# A nanobody against a CRM domain-containing protein

The target is a CRM domain-containing protein from Actinomycetota.

Target sequence: MSLTGRQIRQLRKIGHHLDPVVIIGKANVGAGTVAQASESLEAHELIKCSVLDTSALTARAAADEVAKSCGAEIVQVIGRRFTLYRRSSRDDIEHIDIS

Starting nanobody, numbered sequentially along the chain: EVQLVESGGGVVQPGGSLRLSCAASGFTISKSIMYWYRQAAGIERELIASIFVPGNINYVDSVKGRFTISRDNSENTMYLQMNSLRAEDTGLYYCAKPNLRSGGSRGSGVPPYRVWGQGTLVTVSS

Folding the sequences together gives this model.
Amino acid sequence: MSLTGRQIRQLRKIGHHLDPVVIIGKANVGAGTVAQASESLEAHELIKCSVLDTSALTARAAADEVAKSCGAEIVQVIGRRFTLYRRSSRDDIEHIDIS
Amino acid sequence: EVQLVESGGGVVQPGGSLRLSCAASGFTISKSIMYWYRQAAGIERELIASIFVPGNINYVDSVKGRFTISRDNSENTMYLQMNSLRAEDTGLYYCAKPNLRSGGSRGSGVPPYRVWGQGTLVTVSS
Repeated sequence: MSLTGRQIRQLRKIGHHLDPVVIIGKANVGAGTVAQASESLEAHELIKCSVLDTSALTARAAADEVAKSCGAEIVQVIGRRFTLYRRSSRDDIEHIDIS
Repeated sequence: EVQLVESGGGVVQPGGSLRLSCAASGFTISKSIMYWYRQAAGIERELIASIFVPGNINYVDSVKGRFTISRDNSENTMYLQMNSLRAEDTGLYYCAKPNLRSGGSRGSGVPPYRVWGQGTLVTVSS
């Protein structure tokens, strides 16, 4: 189920202060990158990723690739960074309220 | 208690096939990220296939088109169908899940905590 515009705006507000937890460099998007992103999404639901200049990918291309592989929604792409959202299956975290 | 038990390894000829099983207990596999790794002698464990909670699947290039990951949620079991096996596929095969409860290691080069099975040996030899 895709996010509404209101939900995206809410997630952007929440994500404004996040530091990147996934760094995409000259290896671009590999299996380890996707696994790292997916694990971070399970832990935090909303994550920021950074695409270094050494990557051949634009931030939009990297975001599309990671989001598709992880089953995540793209919340924002600005500059060389992007933010992803995926509701966690864990019962032991406080879920982000986007209702 | 979370446990993973691999089975289905064996000796096969090049070009042959094997199906590995990973029986899970103590958690629901459809609600967890699940991985297959392999380890050849003298080499670090290599992530080769992932199945994510939404059902999305990722493979490394060296196995793409030859290996297929799947889940049977009614059996709480993950599978790895390995076709067109090659000598370089020889190794110990592990299923794994991330353990996100302990906050994962952020230390030098340490992979996040994983729950591992004991592994099942695959030998591809003529």

All structures and outcomes here are computed predictions rather than measurements, and real binding may differ.

## CDR3 and CDR2 along the target's E39 helix

The first mutant carries the swap L100Y in the binder's CDR3, where leucine rests against the target's E39, E42 and R90. Its predicted interface is better than that of the starting design, so it becomes the running best. Y100 keeps E42 and R90 but leaves E39, which the binder's P112 now meets, and the binder's G107 gains a backbone hydrogen bond to the target's H44. A broad aromatic ring may suit the long side chains of E42 and R90, though the loop's other new contacts could matter too.

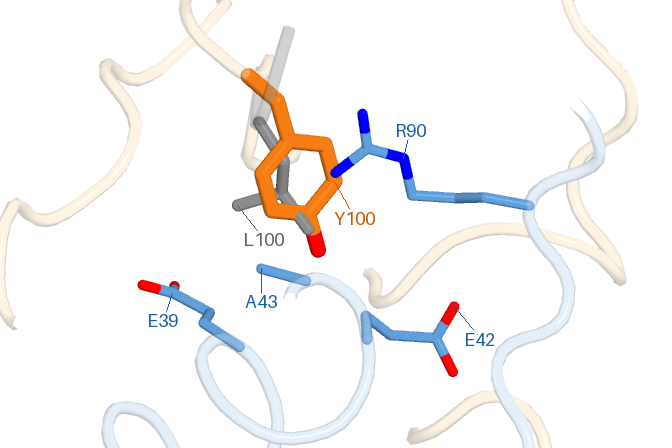
L100Y beside the target's E39, E42, A43 and R90, with the old side chain gray, the new one orange and target residues blue. The close-ups each come from a single predicted structure, whose polar contacts are dashed; the description keeps to bonds found in a majority of the models.

The next mutant combines F52R in CDR2 with R106K in CDR3. F52 lies against the target's helical residues V34, A35, S38 and S69, while R106 touches its H44 and I96. This binder is predicted to be far looser than the running best and is dropped. No reliable pose emerges. Putting a charge on a small, uncharged patch is a plausible cause, but the two swaps are not separated.

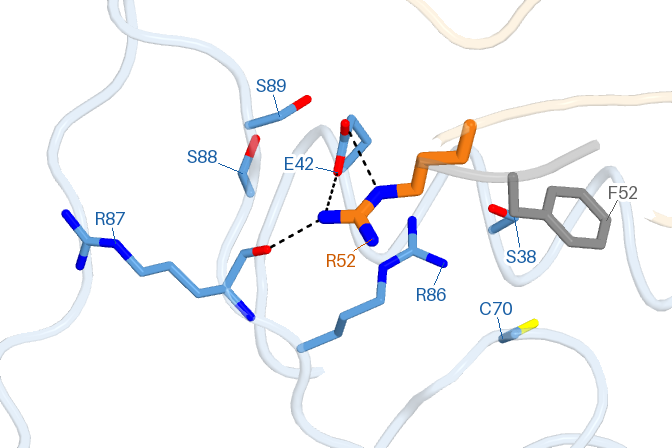
F52R with target residues including S38, E42, C70 and R86.

P112A replaces the CDR3 proline that leans on the target's E39. The variant is expected to bind about as well as the running best, which stays unchanged. Alanine makes no lasting target contact, suggesting that the proline's contact contributes little.

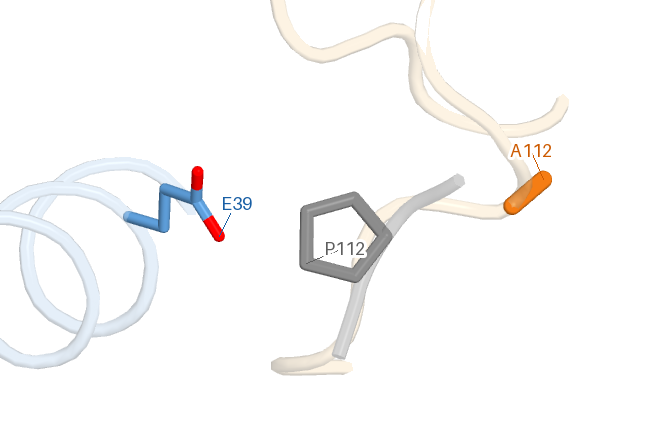
P112A near the target's E39.

## CDR1 and CDR2 across the helices and loops

Y35N and N56S come together. In CDR1, Y35 touches the target's A35 and E39 and hydrogen-bonds to the latter. In CDR2, N56 hydrogen-bonds to the backbone of the target's K68 and touches its S69 and C70. The modelled interface is far worse than that of the running best, and neither swap is kept. The binder cannot be placed with confidence. Both new side chains are shorter and may fail to reach the old partners.

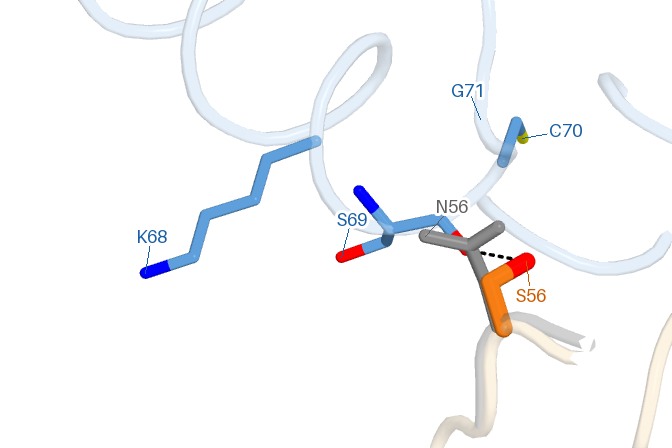
N56S with the target's K68, S69, C70 and G71.

V53P and P54R alter adjacent CDR2 residues, which touch the target's E42 and R86, respectively. Predicted binding is on par with the running best, so the pair is not carried forward. P53 now meets the target's S89, and R54 hydrogen-bonds to the backbone of its G71. Meanwhile, the binder's F52 loses the target's A35, and its N56 loses the target's S69. Gains and losses may roughly cancel.

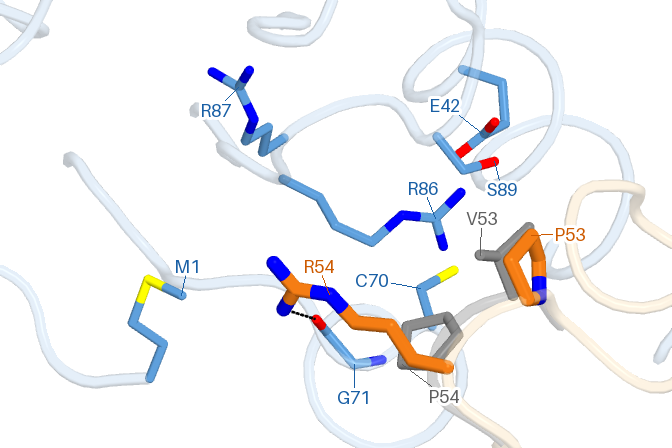
V53P and P54R among target residues including E42, G71, R86 and S89.

F52G removes the binder's ring from the target's V34, A35, S38 and S69. This variant is predicted to bind far worse than the running best and is discarded. It has no dependable pose. Because the swap stands alone, it shows that position 52 matters, probably through the surface the ring covers, although glycine may also loosen the loop.

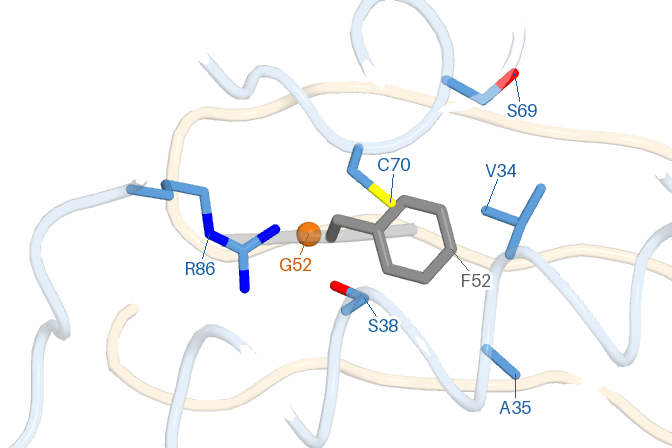
F52G with the target's V34, A35, S38, S69, C70 and R86.

Another mutant pairs F52Y, over that same patch, with R106L, which replaces the arginine touching the target's H44 and I96. Its computed interface is far worse than that of the running best, so both swaps are left behind. The pose is too uncertain to read contacts from. Tyrosine adds only a hydroxyl, but a snug site may offer it neither room nor a partner. This mutant alone cannot assign the blame.

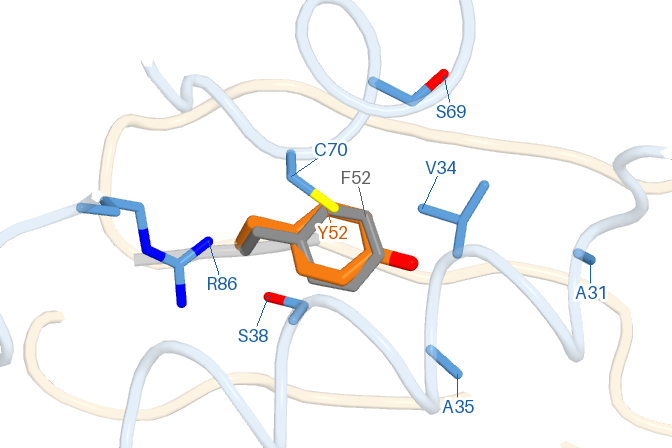
F52Y with target residues including V34, A35, S38 and S69.

Y35F removes the hydroxyl from the CDR1 tyrosine that touches the target's A35 and hydrogen-bonds to its E39, while P112D replaces the proline beside that glutamate. The binder is expected to be looser than the running best and is set aside. F35 still touches A35 and E39 but lacks the hydrogen bond, and D112 has no stable contact. The binder's P111 now reaches E39, and its G109 forms a backbone hydrogen bond with the target's H44. The lost bond, a negative charge near E39, or both could explain the decline.

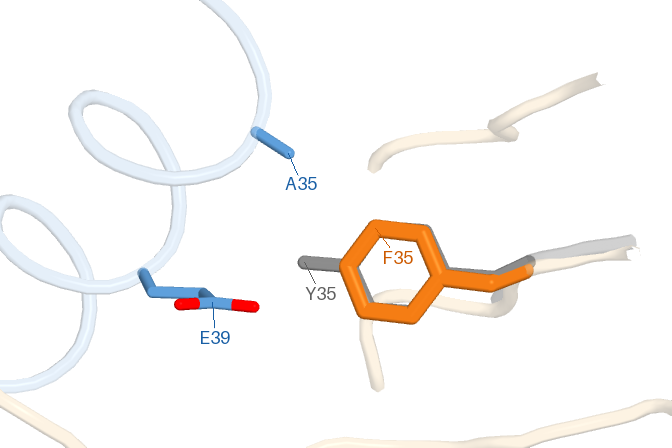
Y35F next to the target's A35 and E39.

K31V comes with F52P. In CDR1, K31 makes a backbone hydrogen bond to the target's S89, while F52 covers the patch around the target's V34. The variant binds far worse than the running best in the prediction and is not kept. No trustworthy pose is found. Losing the ring would fit the F52G result, though K31V may contribute.

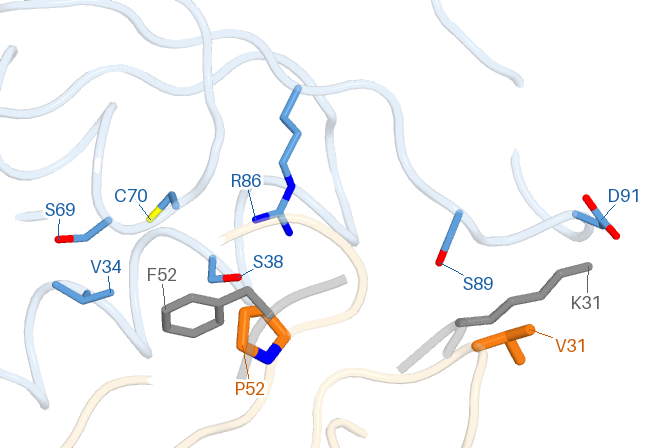
K31V and F52P with target residues including V34, S38, S69 and S89.

## CDR2 and the edges of its footprint

N56S now appears alone, shortening the binder residue that hydrogen-bonds to the target's K68 backbone and touches its S69 and C70. The predicted interface is worse than that of the running best, so asparagine stays. Serine bonds instead to the backbone of S69 and C70. Hydrogen bonds are not interchangeable, and the longer amide probably fits this helix end better. The decline is smaller than with Y35N included, suggesting that Y35N does harm in that pair.

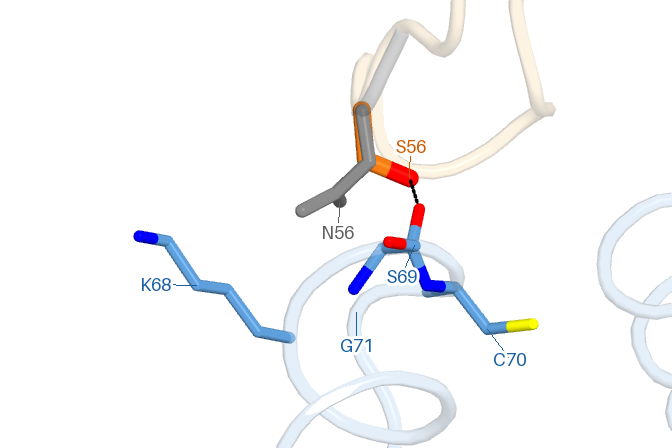
N56S beside the target's K68 through G71.

I57T changes a CDR2 residue that only grazes the target's S69. The binder is predicted to be tighter than the running best and takes its place, carrying L100Y and I57T. Threonine also just grazes S69, so the contacts do not explain the gain.

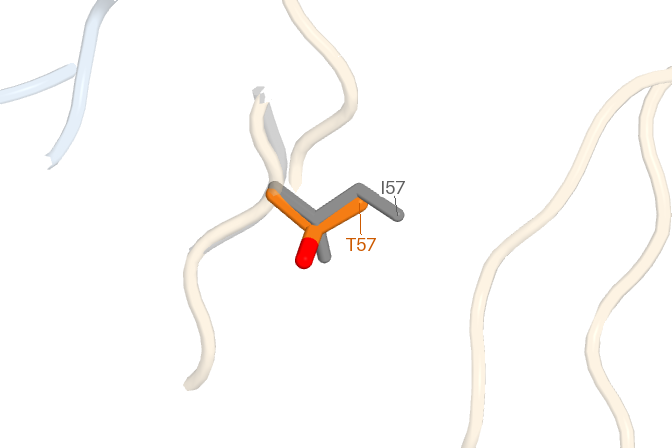
I57T, with no target residue close enough to be drawn.

V53F enlarges a binder residue that, in this running best, lightly brushes the target's E42 and S89. The variant is expected to bind worse and is dropped. F53 presses against both residues, but the binder's F52 loses a contact with the target's C70. The added bulk may disturb a more valuable neighbour.

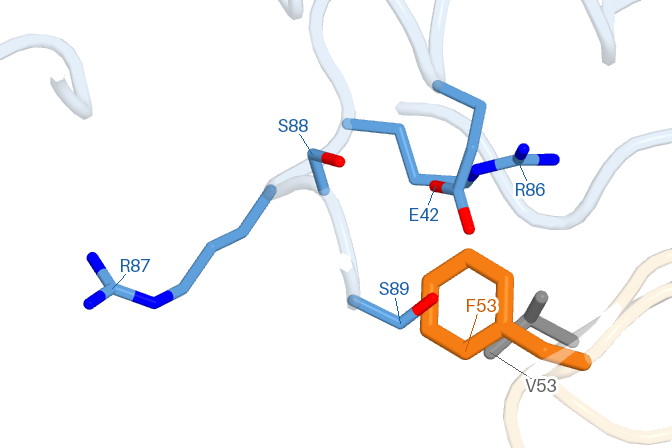
V53F with the target's E42 and R86 through S89.

Y59L replaces a CDR2 tyrosine in faint contact with the target's A31. The modelled interface is worse than that of the running best, and tyrosine is retained. Leucine has no persistent target contact. So faint a contact hardly explains the loss, and the ring may instead help support CDR2.

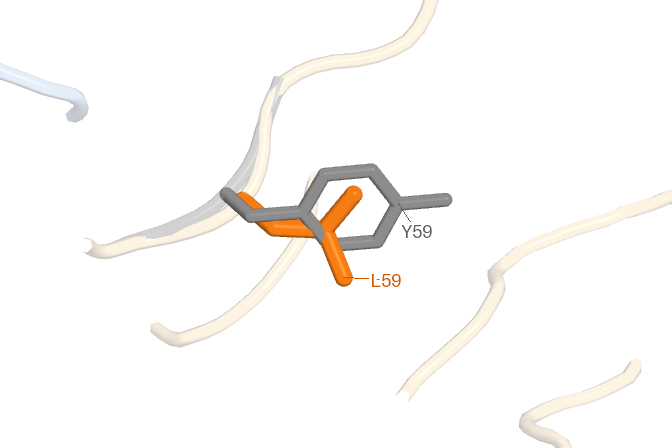
Y59L, with no target residue near enough to show.

## The CDR3 loop and the V34 patch

R106L is tried alone, at a CDR3 position that now rests on the target's I96. Computed binding is level with the running best, which keeps its arginine. Leucine only skims the target's H44. The position seems tolerant, which points to F52Y as the likelier problem in the earlier pair, although the background now includes I57T.

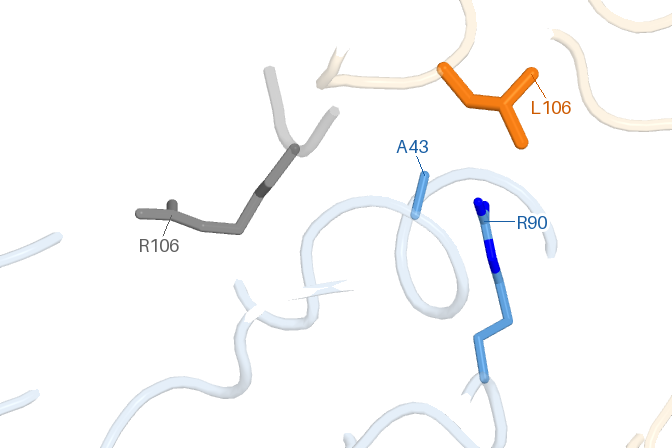
R106L near the target's A43 and R90, with the old binder laid onto the new pose.

P98H and S105R both change CDR3, where P98 touches the target's E39 and S105 has no regular partner. The variant is predicted to bind far better than the running best, and both swaps are carried forward. H98 keeps the contact with E39 and adds a hydrogen bond to it, while R105 finds no consistent partner. That bond is an appealing explanation, but neither swap is isolated, and the arginine could act through charge or loop shape.

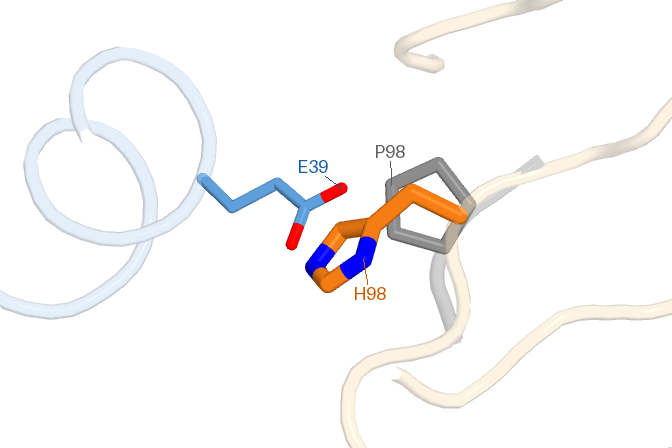
P98H beside the target's E39.

N58P replaces a CDR2 asparagine lying against the target's V34. Its predicted interface is worse than that of the running best, so it is not adopted. Proline keeps V34, and the binder's N56, G103 and R106 gain contacts with the target's S69, D92 and H44, respectively. However, the binder's Y35 loses the target's A35. Proline's rigid backbone may shift the binder in a way that the added contacts do not repay.

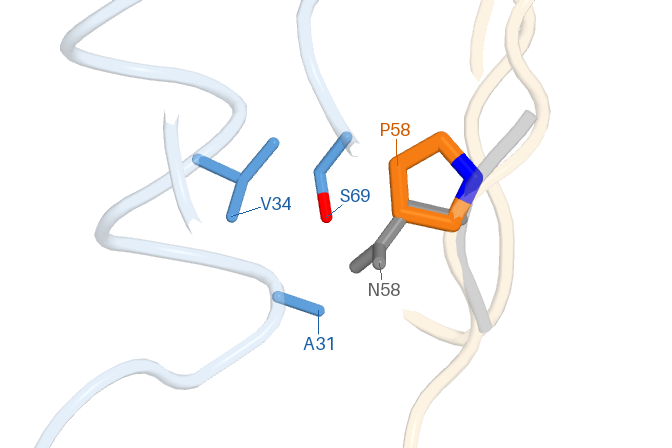
N58P with the target's A31, V34 and S69.

## The whole interface

The best design overall carries I57T, P98H, L100Y and S105R. It is predicted to bind far better than the start, and its interface is modelled with confidence.

Final sequence: EVQLVESGGGVVQPGGSLRLSCAASGFTISKSIMYWYRQAAGIERELIASIFVPGNTNYVDSVKGRFTISRDNSENTMYLQMNSLRAEDTGLYYCAKHNYRSGGRRGSGVPPYRVWGQGTLVTVSS

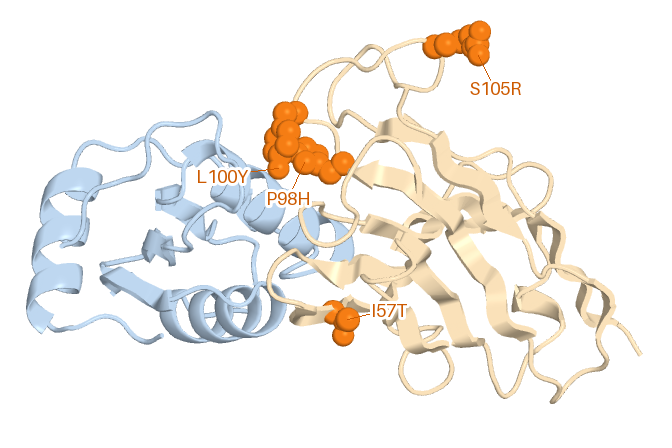
The final complex, with the target pale blue, the binder pale orange and side chains that differ from the start as orange spheres.

The predictions favor a binder that surrounds the target's E39 with hydrogen-bond donors and positive charge: Y35 and H98 bond to it, and R114 forms a salt bridge. They also favor phenylalanine at binder position 52, covering the target's V34, A35, S38 and S69. Every mutant that replaces it fares far worse.

Around this core, the favored binder has an asparagine at 56 reaching the target's K68 backbone and a tyrosine at 100 against its R90. The binder's nonpolar I33, L47 and P54 rest on the target's S38 to E42 stretch, A31 and R86, respectively, and its K31 makes a backbone bond to the target's S89. Binder residues T57 and Y59 are preferred for reasons the contacts leave unclear.

The predictions argue against a bulky ring at binder position 53, serine at 56 and proline at 58, and, less directly, against losing the Y35 hydroxyl. Extra contacts at the rim are not expected to help when they come at the expense of the core.